Researcher: How does a nanobody grip a largely helical surface where leucines and aromatic rings lie among charged side chains? It has to cover the greasy parts without stranding polar groups away from water. The target is a mobile element protein from Methanosarcinaceae, possibly just one domain of it.

The target sequence: MDDSKEYQLYLEALDEENSAWKRRTAVKRLSEFKTEESLYYLNELIVDRYCIVPDWLKTIAREYYVCLCLEFL

The starting nanobody: QVQLVESGGGSVQAGGSLRLSCAASGSDFIILAMGWYRQAPGKQRELVAAIASYGSTKYADFVKGRFTISRDNAKNTVYLQMNSLKPEDTAVYYCKALARRVDNPGRLYYYWGQGTQVTVSS

Here is the predicted structure of the unmutated complex.
């Protein structure tokens, strides 16, 4: 079971009842954890296997994901 | 397990060009980013260029547009095109990869190649 702070931020980003500002902030904070789990959940937002993530949020997630990959290298 | 195989190193005159290749092989892995580091005698290993899985790149300041990193996603291979080479580019160039395994997607693994010598004569 995922009880991590990264998972909670991922859920905040997915929650369509949250404001755009809150969802965007959740993605930013997710990337700022700079953990292996951060990368995992950023990728889950981008893959969007159930087609429920809006394009504007996928774009934001991809930008953070790429930066984090290059930082980890 | 991922193996990185470098090729393309050698000796050239100043002003010349070389193209380095690094092929990643192995099973059950996904490459997230790859890049090139170099180490000259008596110096610390330093980043030269890196490329992420979606194609974004990063270059060290000393490259100044002389080198270009690219990737062939189908082959898990990255290339470093090095133009306008200078004697100070003489170093061992190392390929590095950041990967995750398919069966353990939450963990990151780092791999290094054994290095390829680049020598630039005056």
């Amino acid at each position: 079971m995922d009880d991590s702070k990264e998972y909670q931020l991922y859920l905040e980003a997915l929650d369509e009842e949250n404001s755009a500002w809150k969802r965007r902030t959740a993605v930013k904070r997710l990337s700022e954890f700079k953990t292996e789990e951060s990368l995992y959940y950023l990728n889950e937002l981008i893959v969007d296997r159930y087609c429920i993530v809006p394009d504007w949020l996928k774009t934001i997630a991809r930008e953070y994901y790429v930066c984090l990959c290059l930082e980890f290298l | 397990q991922v193996q990185l195989v470098e090729s393309g190193g050698g000796s050239v005159q100043a002003g010349g060009s070389l193209r380095l290749s690094c092929a990643a092989s192995g099973s059950d892995f996904i490459i997230l980013a790859m890049g090139w580091y170099r180490q000259a005698p008596g110096k610390q290993r330093e980043l030269v260029a890196a490329i992420a899985s979606y194609g974004s790149t990063k270059y060290a300041d000393f490259v100044k547009g002389r080198f270009t990193i690219s990737r062939d996603n189908a082959k898990n291979t990255v290339y470093l095109q090095m133009n306008s080479l200078k004697p100070e580019d003489t170093a061992v160039y190392y390929c590095k990869a950041l990967a995750r395994r398919v069966d353990n997607p939450g963990r990151l693994y780092y791999y290094w190649g054994q290095g390829t010598q680049v020598t630039v004569s005056s």

Modeller: Every structure and every verdict on binding here is computed, not measured. Numbering runs sequentially along each chain, not by an antibody scheme. Each round modifies the best design so far, called the template.

Researcher: The first round is G to R at position 106 in CDR3, where glycine grazes target E36 and E37. Does it help or hurt?

Modeller: It is predicted to help. The arginine rests against target Y40 and hydrogen-bonds to Y41, while binder A33 picks up target C69. A long side chain with a polar tip probably reaches rings that glycine cannot. This becomes the template.

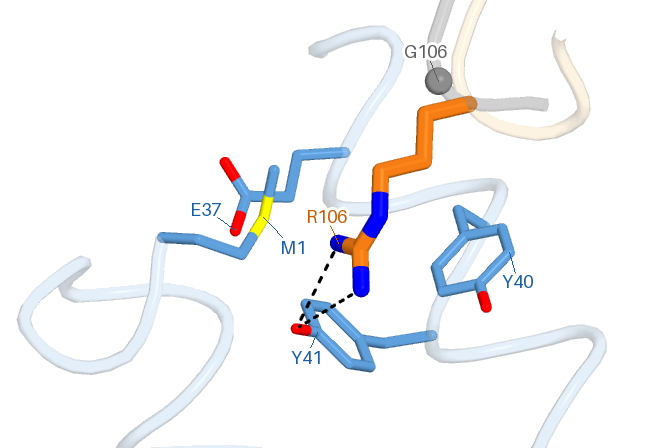
G to R at position 106 near target E37, Y40 and Y41, with the old side chain gray, the new orange and the target blue. These views use one predicted model apiece and draw its polar contacts as dashes; the text goes by what most predictions agree on, which may be fewer bonds.

Researcher: Next come G to R at position 35, R to S at 106 and Y to P at 110. G35, in CDR1, brushes target L73, R106 holds those tyrosines, and Y110, in CDR3, lies against target F72 and hydrogen-bonds to its backbone. Improvement or regression?

Modeller: A large predicted regression. No reliable pose emerges, so contacts cannot show which replacement is responsible.

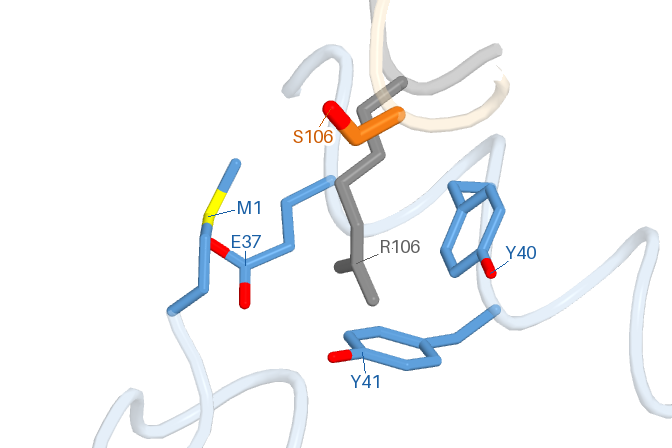
R to S at position 106, with target E37, Y40 and Y41.

Researcher: Consider M to F at position 34, L to R at 108 and Y to V at 110. M34 skims target L73 and Y110 holds target F72. L108, in CDR3, covers target E36, L39 and F72, with a backbone hydrogen bond to E36. What happens to affinity?

Modeller: Predicted affinity falls. R108 forms a salt bridge with target E36 but loses L39 and the backbone bond, V110 has no stable contact, and F34 still only skims. The new charge pair apparently cannot repay the lost contacts.

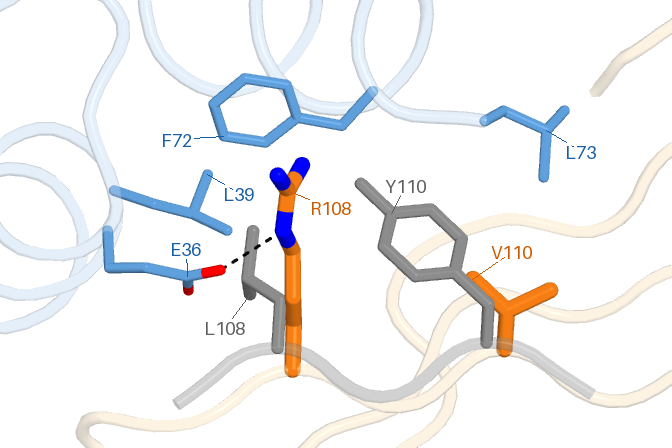
L to R at position 108 and Y to V at 110, with target E36, L39 and F72.

Researcher: Take G to D at position 35, A to V at 50 and P to V at 105. G35 brushes target L73, A50 in CDR2 brushes L70 and L73, and P105 in CDR3 rests on target Y40. Would one anticipate weaker binding?

Modeller: Yes, much weaker binding is anticipated, with no trustworthy pose. An acid beside the target's terminal leucine could be costly, but that is conjecture.

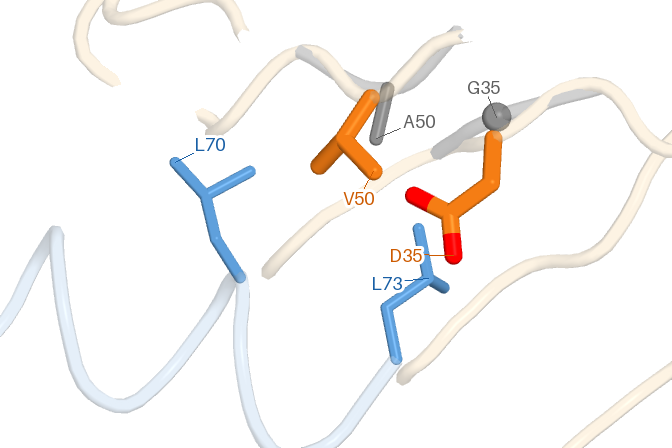
A to V at position 50 and G to D at 35, laid onto the template's pose beside target L70 and L73.

Researcher: Now Y to D at position 54, L to Y at 98 and R to N at 107. Y54, in CDR2, covers target R62, Y65 and V66. In CDR3, L98 meets target C69 and F72, and R107 grazes E36. Do they help or hurt?

Modeller: They hurt predicted binding. D54 keeps only target V66, Y98 trades target C69 for L39, and N107 has no lasting contact. Binder L108 also loses its backbone bond. The damage is plausibly spread over both loops.

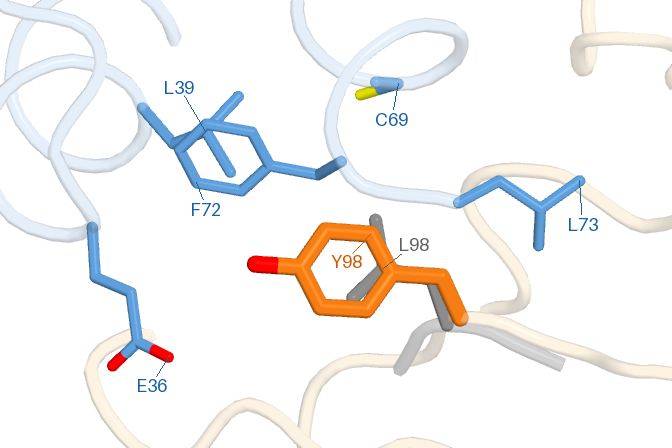
L to Y at position 98, with target L39, C69 and F72.

Researcher: Is R to K at position 100, a CDR3 residue lightly touching target N43, an improvement or a regression?

Modeller: Neither; it is predicted to perform on par. Lysine keeps the charge and the same faint contact, which probably explains why.

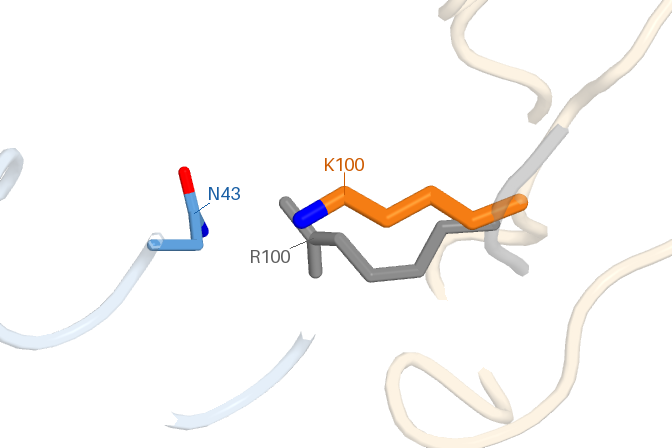
R to K at position 100, with target N43.

Researcher: This round combines S to V at position 56, R to K at 100 and Y to T at 110. S56, in CDR2, sits on target V66, R100 grazes target N43, and Y110 holds target F72. What does that do to affinity?

Modeller: It raises predicted affinity, and all three enter the template. V56 still meets target V66, K100 still grazes, and T110 nearly lets go of F72. Binder A33 loses target C69. Valine may be a better nonpolar partner than serine, though it is never tested alone.

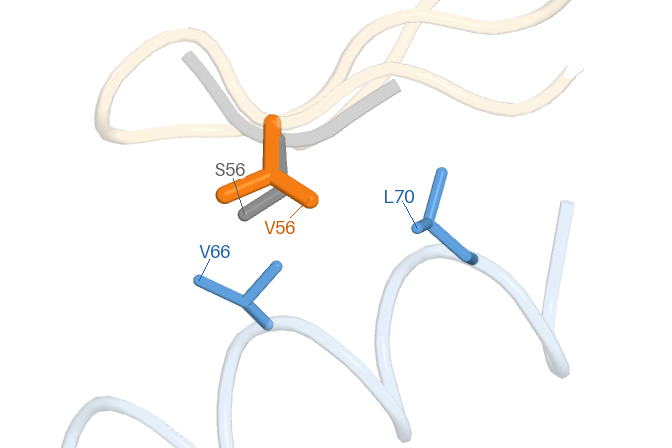
S to V at position 56, with target V66 and L70.

Researcher: Then D to G at position 28, S to P at 53 and R to Y at 101. Only S53, in CDR2, touches the target, faintly, at Y65 and V66. Would one anticipate weaker binding?

Modeller: No, better binding is anticipated, and all three are carried forward. P53 settles against target Y65 and C69, while G28 and Y101 make no steady contact. Proline's ring may add packing and stiffen the loop, but the other two could contribute indirectly.

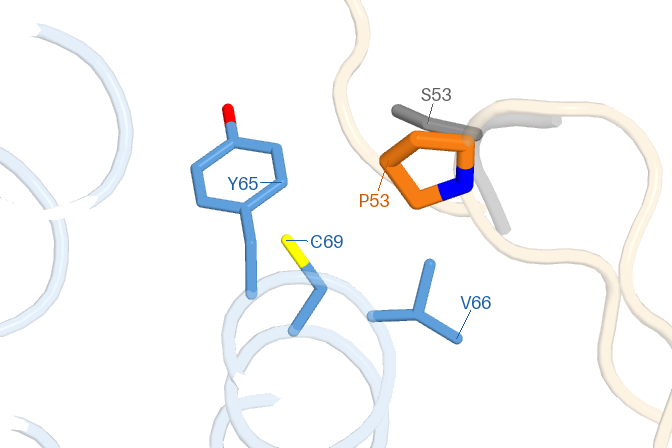
S to P at position 53, with target Y65, V66 and C69.

Researcher: Does L to G at position 108 help or hurt? The leucine covers target E36, L39 and F72.

Modeller: It hurts in the prediction. The backbone bond to target E36 survives but the packing disappears, suggesting that the side chain matters in itself.

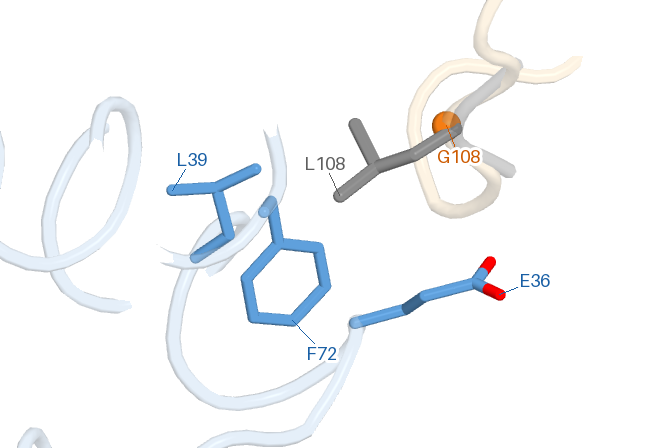
L to G at position 108, with target E36, L39 and F72.

Researcher: Next are G to L at position 35, V to E at 56 and R to T at 107. G35 brushes target L73, V56 meets target V66, and R107 now has a salt bridge to target E36. Improvement or regression?

Modeller: A large computed regression. L35 presses on target L73, whose backbone loses its hydrogen bond from binder framework residue Y37. E56 puts a charge against target V66, and T107 gives up the salt bridge. Any of these could contribute.

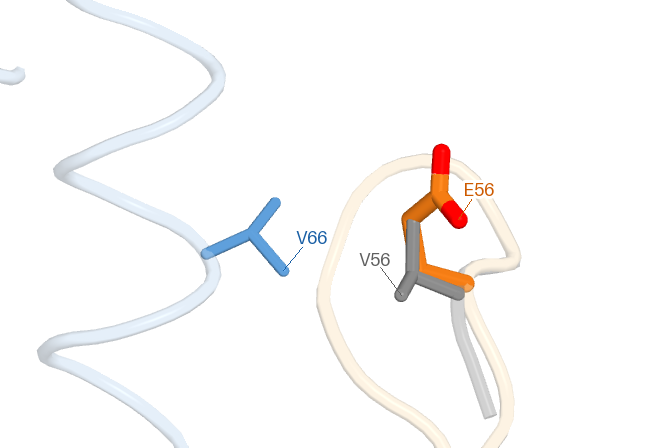
V to E at position 56, with target V66.

Researcher: What does A to L at position 33 do to affinity? This CDR1 alanine rests on target L73.

Modeller: It sharply reduces predicted affinity. Leucine reaches target C69, L70 and L73, but binder L98 loses C69. Despite the added contacts, the larger side chain probably crowds a snug spot.

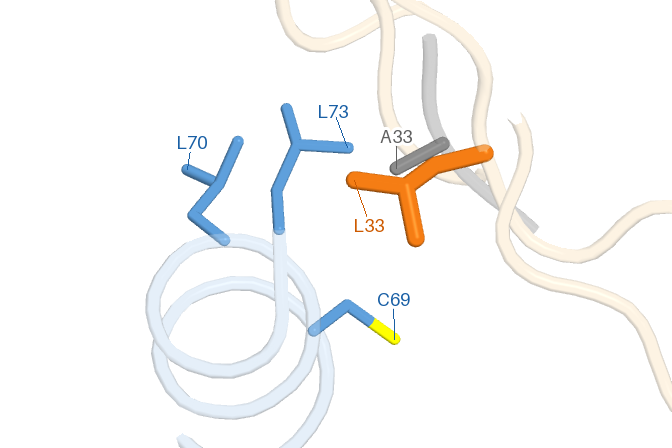
A to L at position 33, with target C69, L70 and L73.

Researcher: Take A to V at position 33, P to V at 53 and Y to V at 54. On the target, the alanine touches L73, the proline Y65 and C69, and the tyrosine R62 and V66. Would one anticipate weaker binding?

Modeller: Yes, far weaker binding is expected. V33 adds target C69 and L70, V53 disengages, and V54 keeps only target V66. Crowding at 33 may compound the lost CDR2 packing.

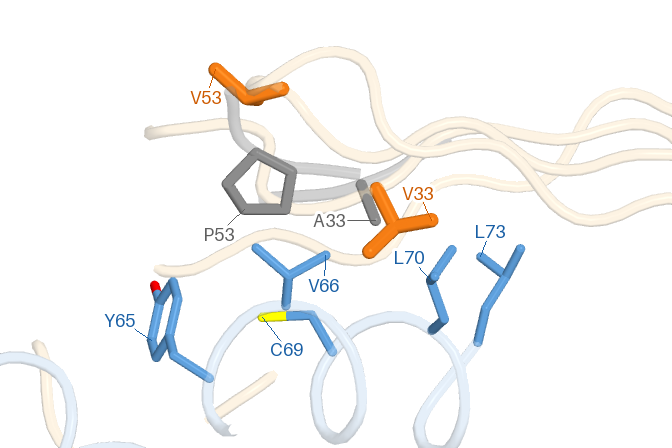
A to V at position 33 and P to V at 53, with target Y65, C69, L70 and L73.

Researcher: Now G to Q at position 35, R to M at 107 and L to Y at 108. On the target, the glycine brushes L73, the arginine pairs with E36, and the leucine covers E36, L39 and F72. Help or hurt?

Modeller: They are predicted to hurt. Q35 meets target L73, which loses its contacts with binder A33 and Y37. M107 touches target E36 without a charge pair, and Y108 bonds to the backbone of target Y40 but leaves F72. The losses seem to outweigh that bond.

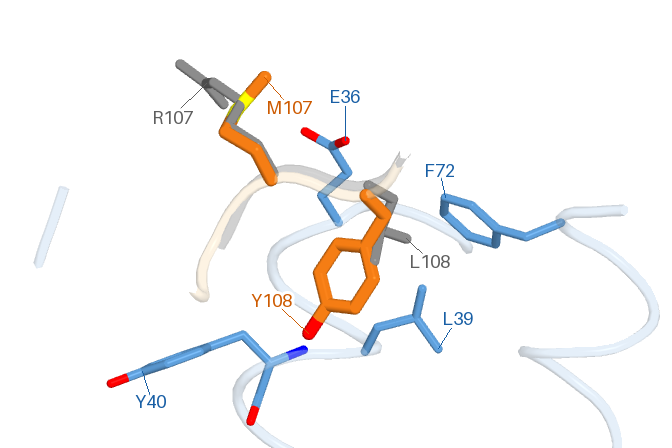
L to Y at position 108 and R to M at 107, with target E36, L39, Y40 and F72.

Researcher: Is L to H at position 98 an improvement or a regression? The leucine lies against target C69, F72 and L73.

Modeller: A large regression in modelled binding. Histidine keeps target F72 and L73 but loses C69, which binder A33 picks up. A polar ring probably suits this greasy cluster poorly.

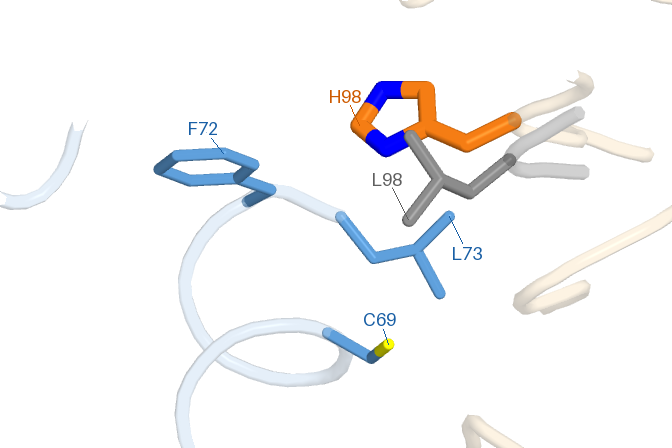
L to H at position 98, with target C69, F72 and L73.

Researcher: What does G to P at position 35, where glycine brushes target L73, do to affinity?

Modeller: Predicted affinity drops steeply. Proline contacts target L73, which loses its packing with binder A33 and its backbone hydrogen bonds with binder Y37 and K96. Glycine likely leaves room for the target's chain end to seat.

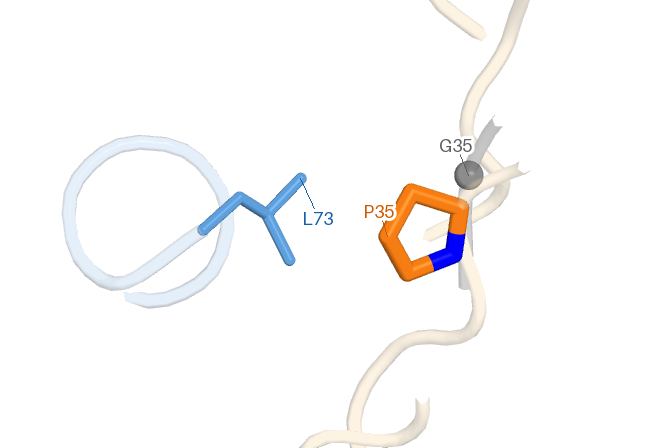
G to P at position 35, with target L73.

Researcher: Would one anticipate weaker binding from Y to T at position 54, where tyrosine covers target R62 and V66?

Modeller: Yes, weaker binding is anticipated. Threonine keeps only V66, and binder P53 loses target Y65. The shorter side chain presumably cannot span this stretch of helix.

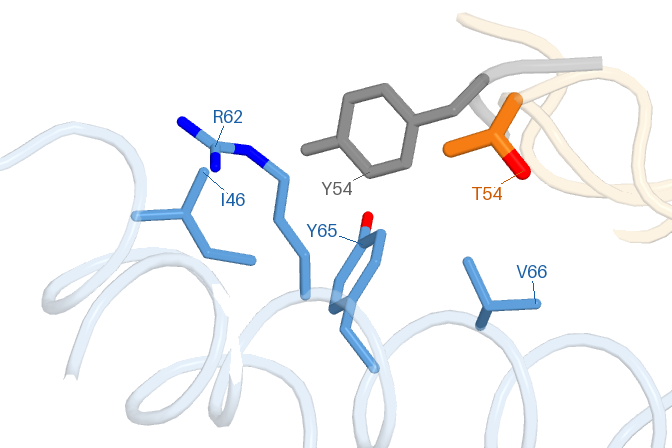
Y to T at position 54, with target R62, Y65 and V66.

Researcher: Consider G to S at position 35, Y to A at 54 and P to K at 105. On the target, the glycine brushes L73, the tyrosine covers R62 and V66, and the proline meets Y40. Help or hurt?

Modeller: They hurt predicted binding badly. S35 presses on target L73, A54 has no stable contact, and K105 keeps target Y40 but brings its positive charge near target R49. Crowding, lost packing and repulsion are all plausible.

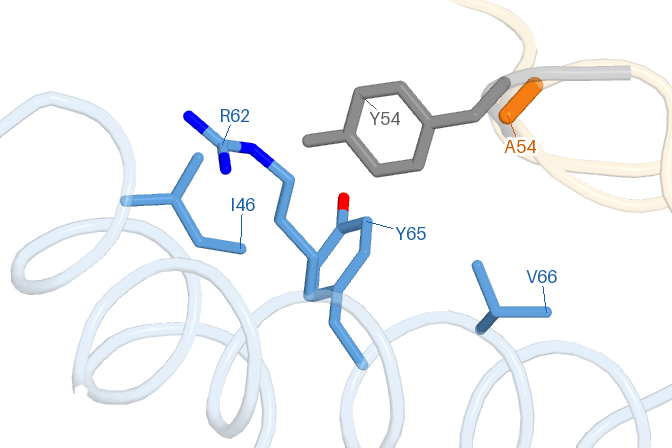
Y to A at position 54, with target R62, Y65 and V66.

Researcher: Then A to V at position 33, P to D at 53 and R to G at 106. On the target, the alanine meets L73 and the proline Y65 and C69, while the arginine holds Y40 and Y41 and now pairs with D2. Improvement or regression?

Modeller: A large predicted regression. V33 adds target C69, but D53 and G106 retain only glancing contacts. Binder L98 loses C69, and binder R107 its salt bridge. Several anchors probably weaken together.

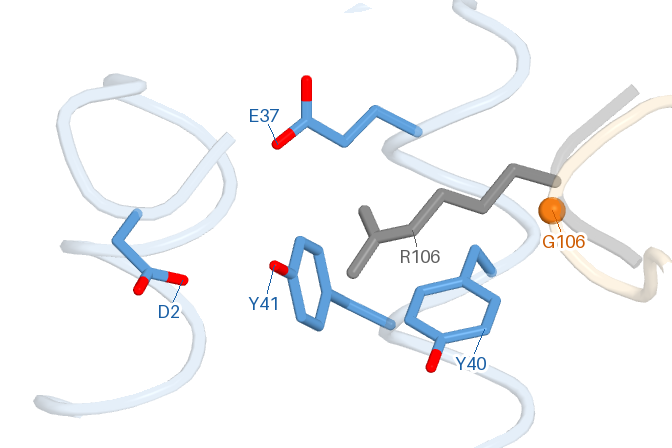
R to G at position 106, with target D2, Y40 and Y41.

Researcher: Which design comes out best?

Modeller: The template from round eight, predicted to bind far better than the start, with a confidently modelled interface. It carries G28, P53, V56, K100, Y101, R106 and T110.

Its sequence: QVQLVESGGGSVQAGGSLRLSCAASGSGFIILAMGWYRQAPGKQRELVAAIAPYGVTKYADFVKGRFTISRDNAKNTVYLQMNSLKPEDTAVYYCKALAKYVDNPRRLYTYWGQGTQVTVSS

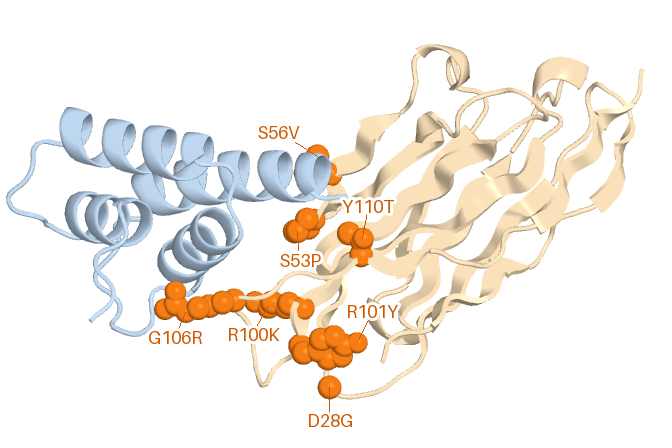
The final complex, with the target pale blue, the binder pale orange and side chains that differ from the start as orange spheres.

Researcher: What does this target want from a binder?

Modeller: The predictions favor room around the target's terminal L73: glycine at binder position 35 and alanine at 33, with Y37 and K96 hydrogen-bonding to that leucine's backbone. They favor leucines at 98 and 108 against the nonpolar patch around target F72. In CDR2 they favor tyrosine at 54 across target R62 and V66, and probably proline at 53 and valine at 56, though both arrive with other replacements. At the polar edge they favor arginine at 106 for target D2, Y40 and Y41, and perhaps at 107 for target E36. Position 100 accepts arginine or lysine, and 110 can do without its ring.

They disfavor added bulk at 33 or 35, a polar ring at 98, and short side chains at 54 or 108. An extra contact is no guarantee of better predicted binding when it displaces a neighbor's.